The target is an MPN domain-containing protein from Alphaproteobacteria, possibly a single domain of it: MKIEVSSNVVSMLLGEAQAAYPSECCGILLGTGARIVEARAARNVHDAPEQHFEIDPQALVDAHRAARQGGLQVLGYYHSHPNGLARPSSTDRAQAARDGSVWAIITADRITLWRSGDAGFEALPYEVAPR

The starting binder is a nanobody, numbered sequentially along its chain: QVQLVESGGGLVQAGGSLRLSCAASGIDDDILFMAWYRQDPGKQRALVARINKDGYIAYDDSVKGRFTISRDNAKNTVHLQMNSLKPEDTAVYYCNAYIRSTQKLYWGQGTQVTVSS

Here is the predicted structure of the unmutated complex.
């Protein structure tokens, strides 16, 4: 299954990662099917935000409520790695639900996508859709 | 309508200095960062310096100690003081900004800096 990411989402994710540096940014990926059309920034509520992230639970509640009411679906999540690691960390692998969600990892100049499945994280190729 | 307008580029001899300026207009919200990128012929655009709203500053290693980024939040203006210029600094320099309300990156049109040996 090939994923599409809107160019506006790519721009937003790169901006959020730079703006949060040296802390991790995080948030929610929204869309339909295999199309990510919106990213929603959330507050990183972790006590050690330069090395870890925790998405503000209110943002998660709000996104799932909106999806149940017919809005964009929660397709997954994102966070940045200020240290430059362009793949899930060992902590990411230990903490991720094996629920098929998409994870975007943002470093200074690139975004990689991963599916969190039964076998752990698997790399997801994606294309950038025009604005 | 957000616009970024650069100024201060030009031709200078090696060892000289230039000061680039970029003014952002069409904004009545916070600019979360302003930055300078440069593009060498045949290469991708690369970060030179960034200054975040909270005061965090990043420099590319090749310009540390020679370039200084500064920001005037009241005027939504960013400056790049470029000292001890080298021919390798020859490039088109682009202003870049990330705006809270739009969550979008904006780019200026670029200004040419040419450093002759």
């Amino acid at each position: 299954m090939k994923i599409e990411v809107s160019s506006n989402v790519v721009s937003m994710l790169l901006g959020e990662a730079q703006a949060a540096y040296p802390s991790e940014c995080c948030g929610i990926l929204l869309g339909t099917g295999a199309r990510i059309v919106e990213a929603r920034a959330a507050r990183n509520v972790h006590d050690a935000p330069e090395q870890h992230f925790e998405i503000d639970p209110q943002a998660l509640v709000d996104a799932h409520r909106a999806a149940r009411q017919g809005g964009l679906q929660v397709l997954g999540y994102y966070h940045s790695h200020p240290n430059g690691l362009a793949r899930p960390s060992s902590t990411d692998r230990a903490q991720a639900a094996r629920d098929g969600s998409v994870w975007a990892i943002i470093t200074a100049d690139r975004i990689t996508l991963w599916r969190s499945g039964d076998a752990g994280f698997e790399a997801l190729p994606y294309e950038v859709a025009p604005r | 309508q957000v616009q970024l307008v650069e100024s201060g580029g030009g031709l200078v001899q090696a060892g000289g200095s230039l000061r680039l300026s970029c003014a952002a207009s069409g904004i009545d919200d916070d600019i979360l960062f302003m930055a300078w990128y440069r593009q060498d012929p045949g290469k991708q655009r690369a970060l030179v310096a960034r200054i975040n709203k909270d005061g965090y500053i990043a420099y590319d290693d090749s310009v540390k100690g020679r370039f200084t980024i500064s920001r005037d939040n009241a005027k939504n203006t960013v400056h790049l003081q470029m000292n001890s210029l080298k021919p390798e600094d020859t490039a088109v320099y682009y202003c870049n900004a990330y705006i809270r309300s739009t969550q979008k990156l904006y780019w200026g049109q670029g200004t040419q800096v040419t450093v002759s040996s």

The site is a target helix running through Ser11 to Ala20, plus the following loop at Tyr21 and Pro22. All structures and binding effects here are computed, not measured.

The first trial swaps leucine 32 to glutamine in CDR1 and tyrosine 98 to aspartate in CDR3. Both originals touch target Ala19, and Tyr98 also lies against target Gly15 and Glu16, hydrogen-bonding to Glu16 and the Met12 backbone. The pair is predicted to strongly disfavor binding. No reliable pose emerges, perhaps because both swaps remove nonpolar surface facing the helix.

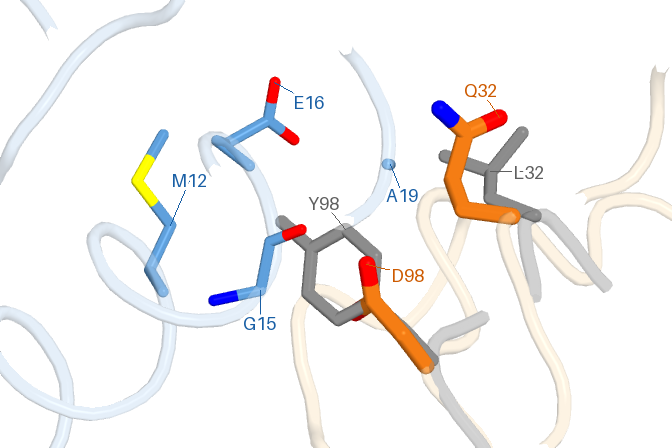
Tyrosine 98 to aspartate and leucine 32 to glutamine, overlaid on the earlier pose near target Met12, Gly15, Glu16 and Ala19, with old side chains gray, new ones orange and target residues blue. Each close-up shows one of several predicted models, with close polar atoms joined by dashes; some don't hold up in repeat predictions, and the text doesn't count them.

Trial 2 takes tyrosine 56 to phenylalanine in CDR2 and glutamine 103 to asparagine in CDR3. These rest on target Tyr21 and Pro22, and on target Met12, respectively. The modelled binder falls far behind the current lead, still the starting design. Both replacements keep their partners, and binder Asn52 gains a hydrogen bond to the target Ala19 backbone, so the contacts leave the drop unexplained.

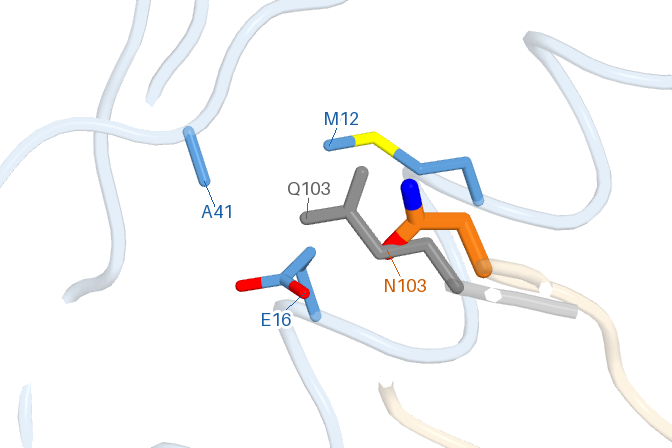
Glutamine 103 to asparagine, near target Met12 and Glu16.

Trial 3 changes lysine 104, which grazes target Ser11, to glutamate. Predicted binding is essentially unaltered, and the swap is set aside. Glu104 forms a salt bridge with target Arg131 while binder Leu105 loses its packing on Ser11, and the two may cancel.

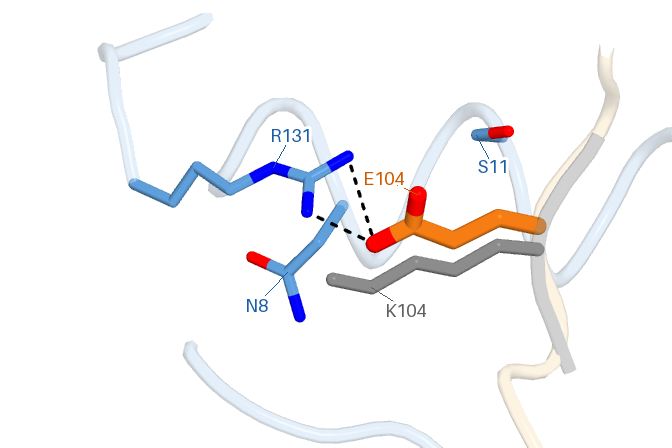
Lysine 104 to glutamate, with target Ser11 and Arg131.

Trial 4 swaps tyrosine 98 to phenylalanine, at the position bonded to target Met12 and Glu16. Against the current lead, it is expected to lose heavily. No dependable pose remains. Only a hydroxyl is missing, which suggests that hydrogen bonding helps anchor the ring on the helix.

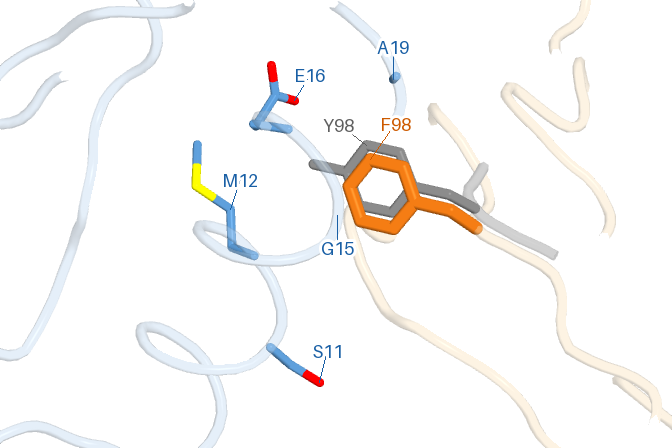
Tyrosine 98 to phenylalanine, with target Met12, Gly15, Glu16 and Ala19.

Trial 5 combines phenylalanine 33 to glycine in CDR1 with lysine 53 to serine in CDR2. Phe33 covers target Gly15, Gln18 and Ala19, while Lys53 has no lasting contact. The pair is predicted to favor binding and becomes the current lead.

The Gly33 backbone hydrogen-bonds to target Gln18, and Ser53 stays free. In the binder's framework, Tyr37 bonds to the target Ala108 backbone, while Leu47 packs against Ala108 and bonds through its backbone to target Asp109. Binder Arg50 and Asn52 release Gln18, and Leu105 stops packing on Ser11. Removing the ring may let the binder settle closer, though neither swap is tested alone.

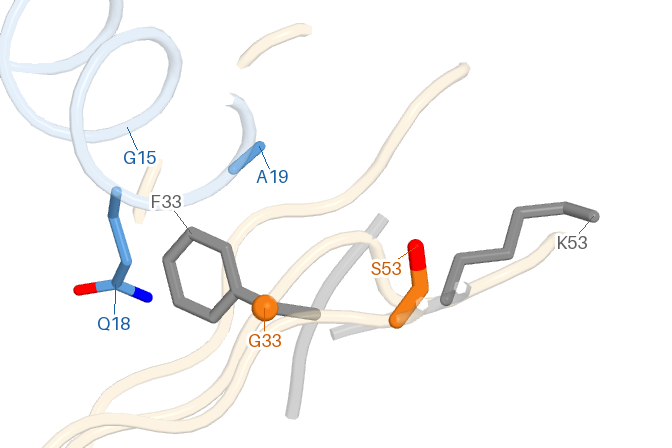
Phenylalanine 33 to glycine and lysine 53 to serine, with target Gly15, Gln18 and Ala19.

Trial 6 changes leucine 32, resting on target Ala19, to phenylalanine. With it, the binder is predicted to underperform the current lead badly. The ring still meets Ala19, but the binder loses hydrogen bonds from Gly33, Leu47 and Asn52. Extra bulk plausibly nudges it out of position.

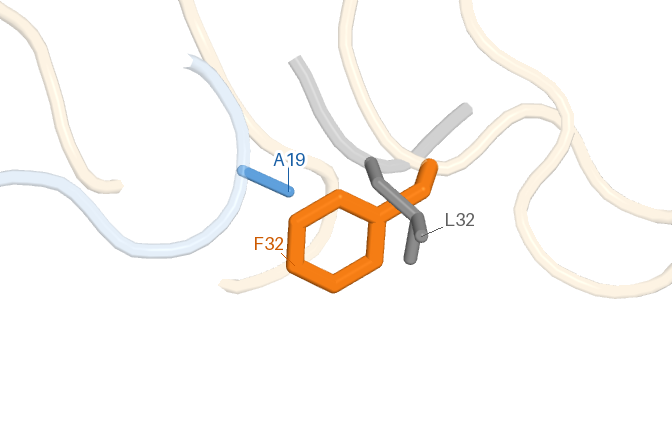
Leucine 32 to phenylalanine, beside target Ala19.

Trial 7 swaps tyrosine 98 to glutamate, where the ring spans target Gly15, Glu16 and Ala19. The computed result is much weaker binding. The binder finds no convincing pose, probably because ring and hydroxyl are gone and an acid now faces Glu16.

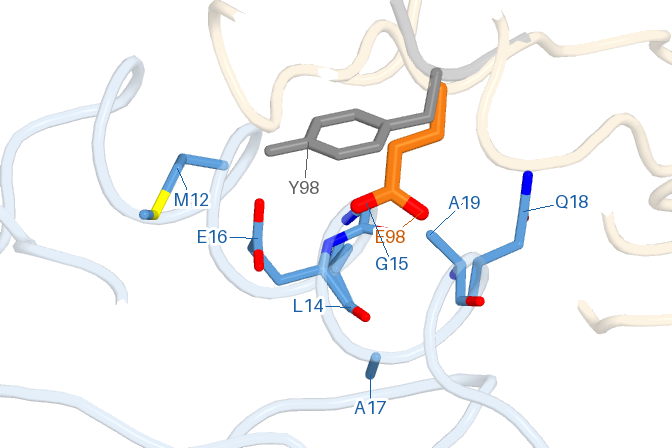
Tyrosine 98 to glutamate, overlaid on the earlier pose near target Gly15, Glu16 and Ala19.

Trial 8 pairs isoleucine 57 to asparagine with tyrosine 98 to arginine. Ile57, in CDR2, brushes target Tyr21, and Tyr98 holds target Glu16. The pair is expected to lose by a wide margin. With no trustworthy pose, a charge complementary to Glu16 seems a poor substitute for tyrosine, although Asn57 may contribute.

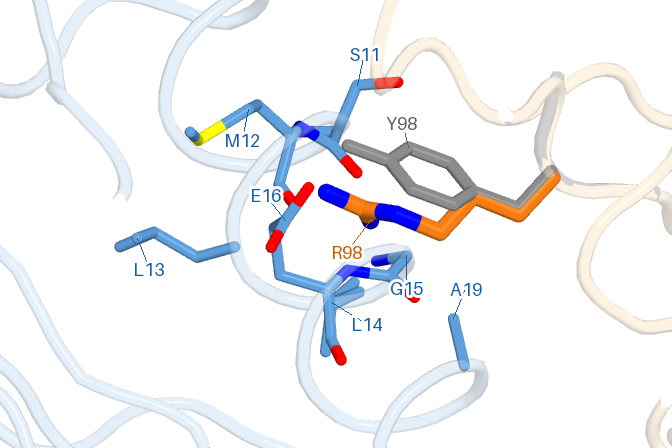
Tyrosine 98 to arginine, overlaid on the earlier pose near target Gly15, Glu16 and Ala19.

Trial 9 makes lysine 104 to glutamate and leucine 105 to phenylalanine. Lys104 skims target Ser11, while Leu105 bonds to Ser11 through its backbone and packs against target Leu14. Together they are predicted to disfavor binding. Phe105 reaches target Leu14, Gly15 and Gln18, and Glu104 only grazes Arg131. The pose shifts, and binder Arg50 and Asn52 regain Gln18 at the expense of the Gly33 bond and the target Ala108 contacts. Since Glu104 is neutral in the starting design, the larger ring is the likelier cause.

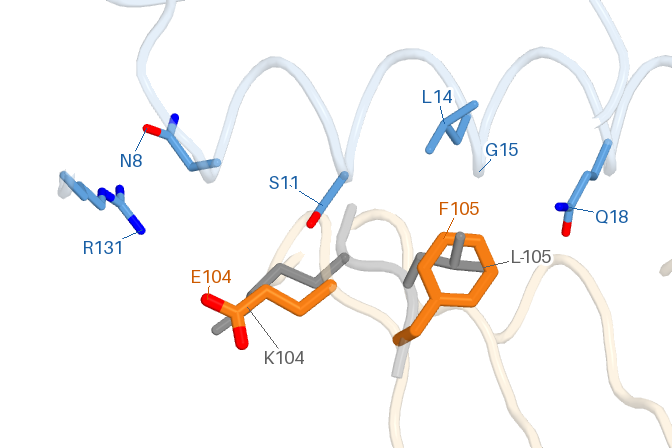
Leucine 105 to phenylalanine and lysine 104 to glutamate, with target Ser11, Leu14, Gln18 and Arg131.

Trial 10 swaps glycine 33 to asparagine and alanine 35 to methionine. Gly33 bonds to target Gln18, which Ala35 lightly touches. The modelled binder trails the current lead by far. Both new side chains press on Gln18, and the framework contacts with target Ala108 and Asp109 vanish, suggesting that added volume props the surfaces apart.

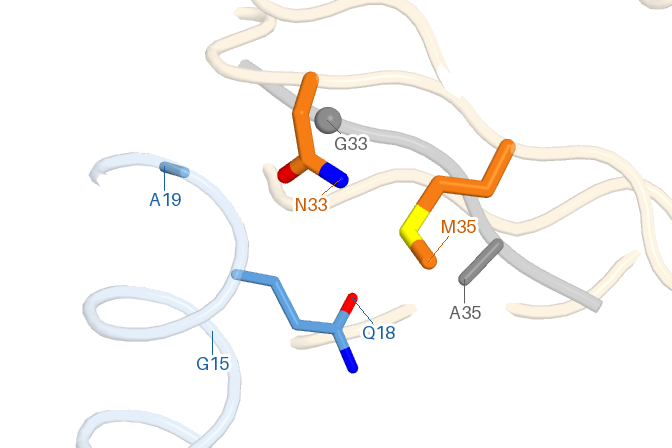
Glycine 33 to asparagine and alanine 35 to methionine, with target Gln18 and Ala19.

Trial 11 changes aspartate 54, a CDR2 residue with no stable target contact, to lysine. The prediction is tighter binding, making this the current lead. Lys54 merely brushes target Ala19 and Ala20. Binder Asn52 regains the Gln18 backbone and Leu105 packs on Ser11 again, while binder Asn96 loses a bond to Gln18. The benefit may be indirect, through charge or loop shape.

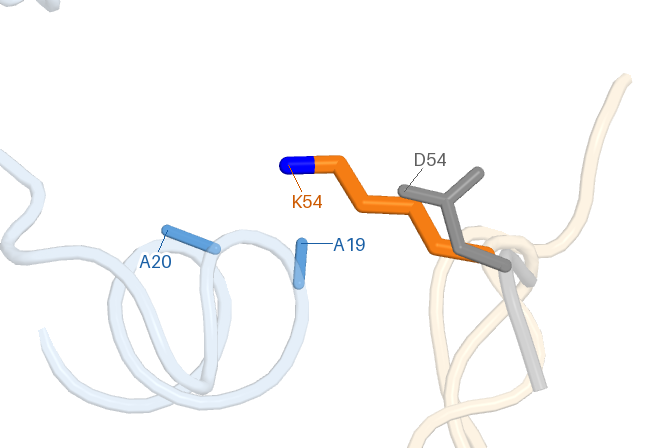
Aspartate 54 to lysine, near target Ala19 and Ala20.

Trial 12 takes lysine 54 to alanine, at that light contact with target Ala19 and Ala20. The two are expected to tie, so lysine stays. Ala54 makes no persistent contact, and binder Asn96 recovers its bond to Gln18. The earlier gain therefore probably comes from removing aspartate rather than adding a positive charge.

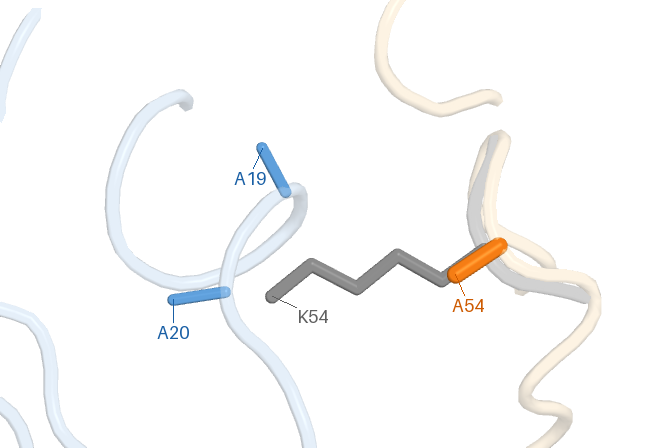
Lysine 54 to alanine, near target Ala19 and Ala20.

Trial 13 combines tyrosine 56 to glycine with tyrosine 98 to arginine. The first ring lies on target Tyr21 and Pro22, the second on the helix around Glu16. The pair is predicted to disfavor binding severely. No credible pose results, plausibly because two aromatic contacts go at once, and their shares cannot be separated.

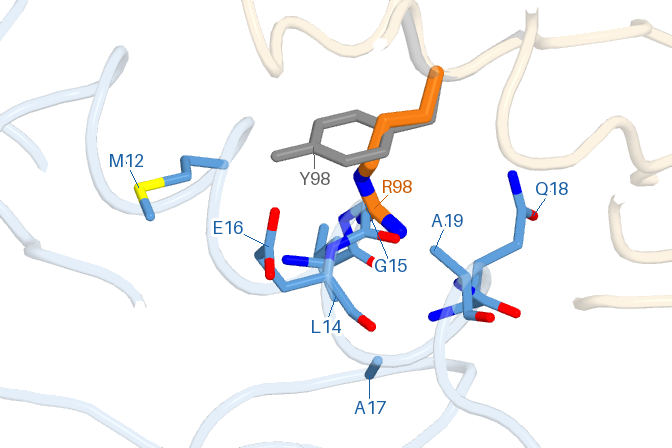
Tyrosine 98 to arginine, overlaid on the earlier pose near target Met12, Glu16 and Ala19.

Trial 14 swaps glycine 33, whose backbone bonds to target Gln18, to glutamate. The variant is predicted to fall well short of the current lead. It has no settled pose, consistent with this close approach leaving little room for a side chain, particularly a charged one.

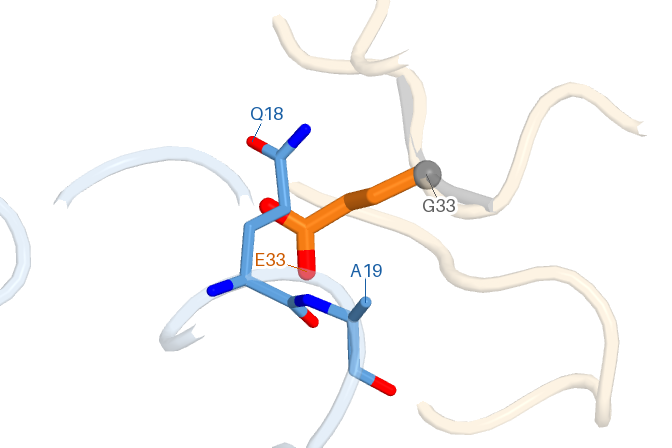
Glycine 33 to glutamate, overlaid on the earlier pose near target Gln18 and Ala19.

Trial 15 changes glutamine 103, which lies against target Met12, to arginine. Computed binding is about the same, and glutamine is retained. Arg103 keeps Met12 and adds a salt bridge to target Glu16, whose benefit may be offset by the cost of shedding water.

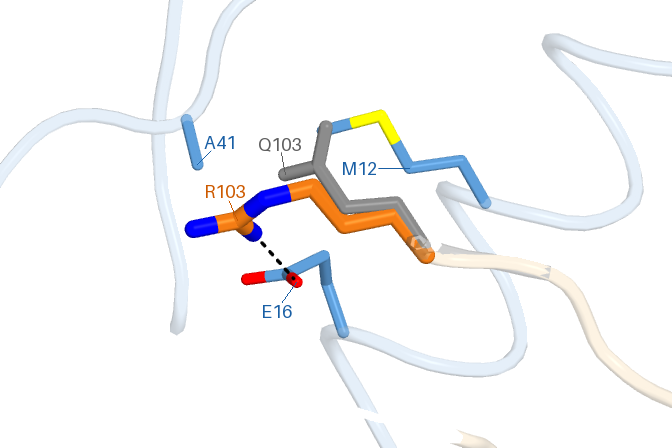
Glutamine 103 to arginine, with target Met12 and Glu16.

The best design comes from trial 11 and carries phenylalanine 33 to glycine, lysine 53 to serine and aspartate 54 to lysine. Its modelled interface is confident, and it is predicted to bind far better than the start: QVQLVESGGGLVQAGGSLRLSCAASGIDDDILGMAWYRQDPGKQRALVARINSKGYIAYDDSVKGRFTISRDNAKNTVHLQMNSLKPEDTAVYYCNAYIRSTQKLYWGQGTQVTVSS

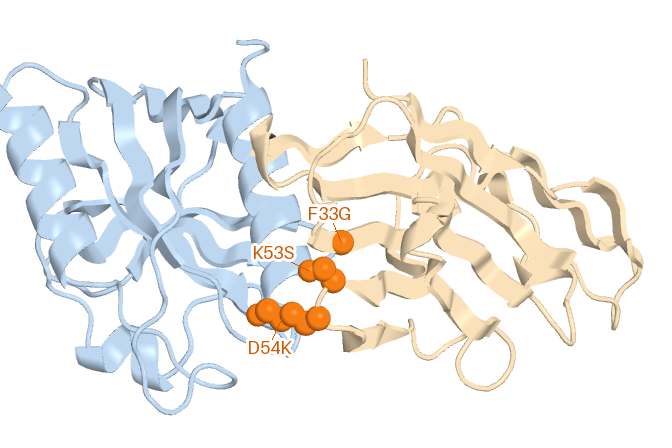
The final complex, with the target pale blue, the binder pale orange and the changed side chains as orange spheres.

For this target, the predictions favor a close fit along the helix. Keep binder Tyr98, both ring and hydroxyl, over target Gly15, Glu16 and Ala19, since every design replacing it fares much worse. They favor glycine at binder 33 against target Gln18, and leucine rather than a larger ring at 32 and probably 105. Binder Tyr37 and Leu47 hold the target's Ala108–Asp109 loop, Asn52 bonds to the target backbone, and Tyr56 covers target Tyr21 and Pro22, though none is tested alone. Binder position 103 accepts glutamine or arginine beside target Met12, and 54 accepts lysine or alanine. Avoid aspartate at 54 and added bulk near target Gln18 and Ala19, and expect little from the salt bridges available at binder 103 and 104.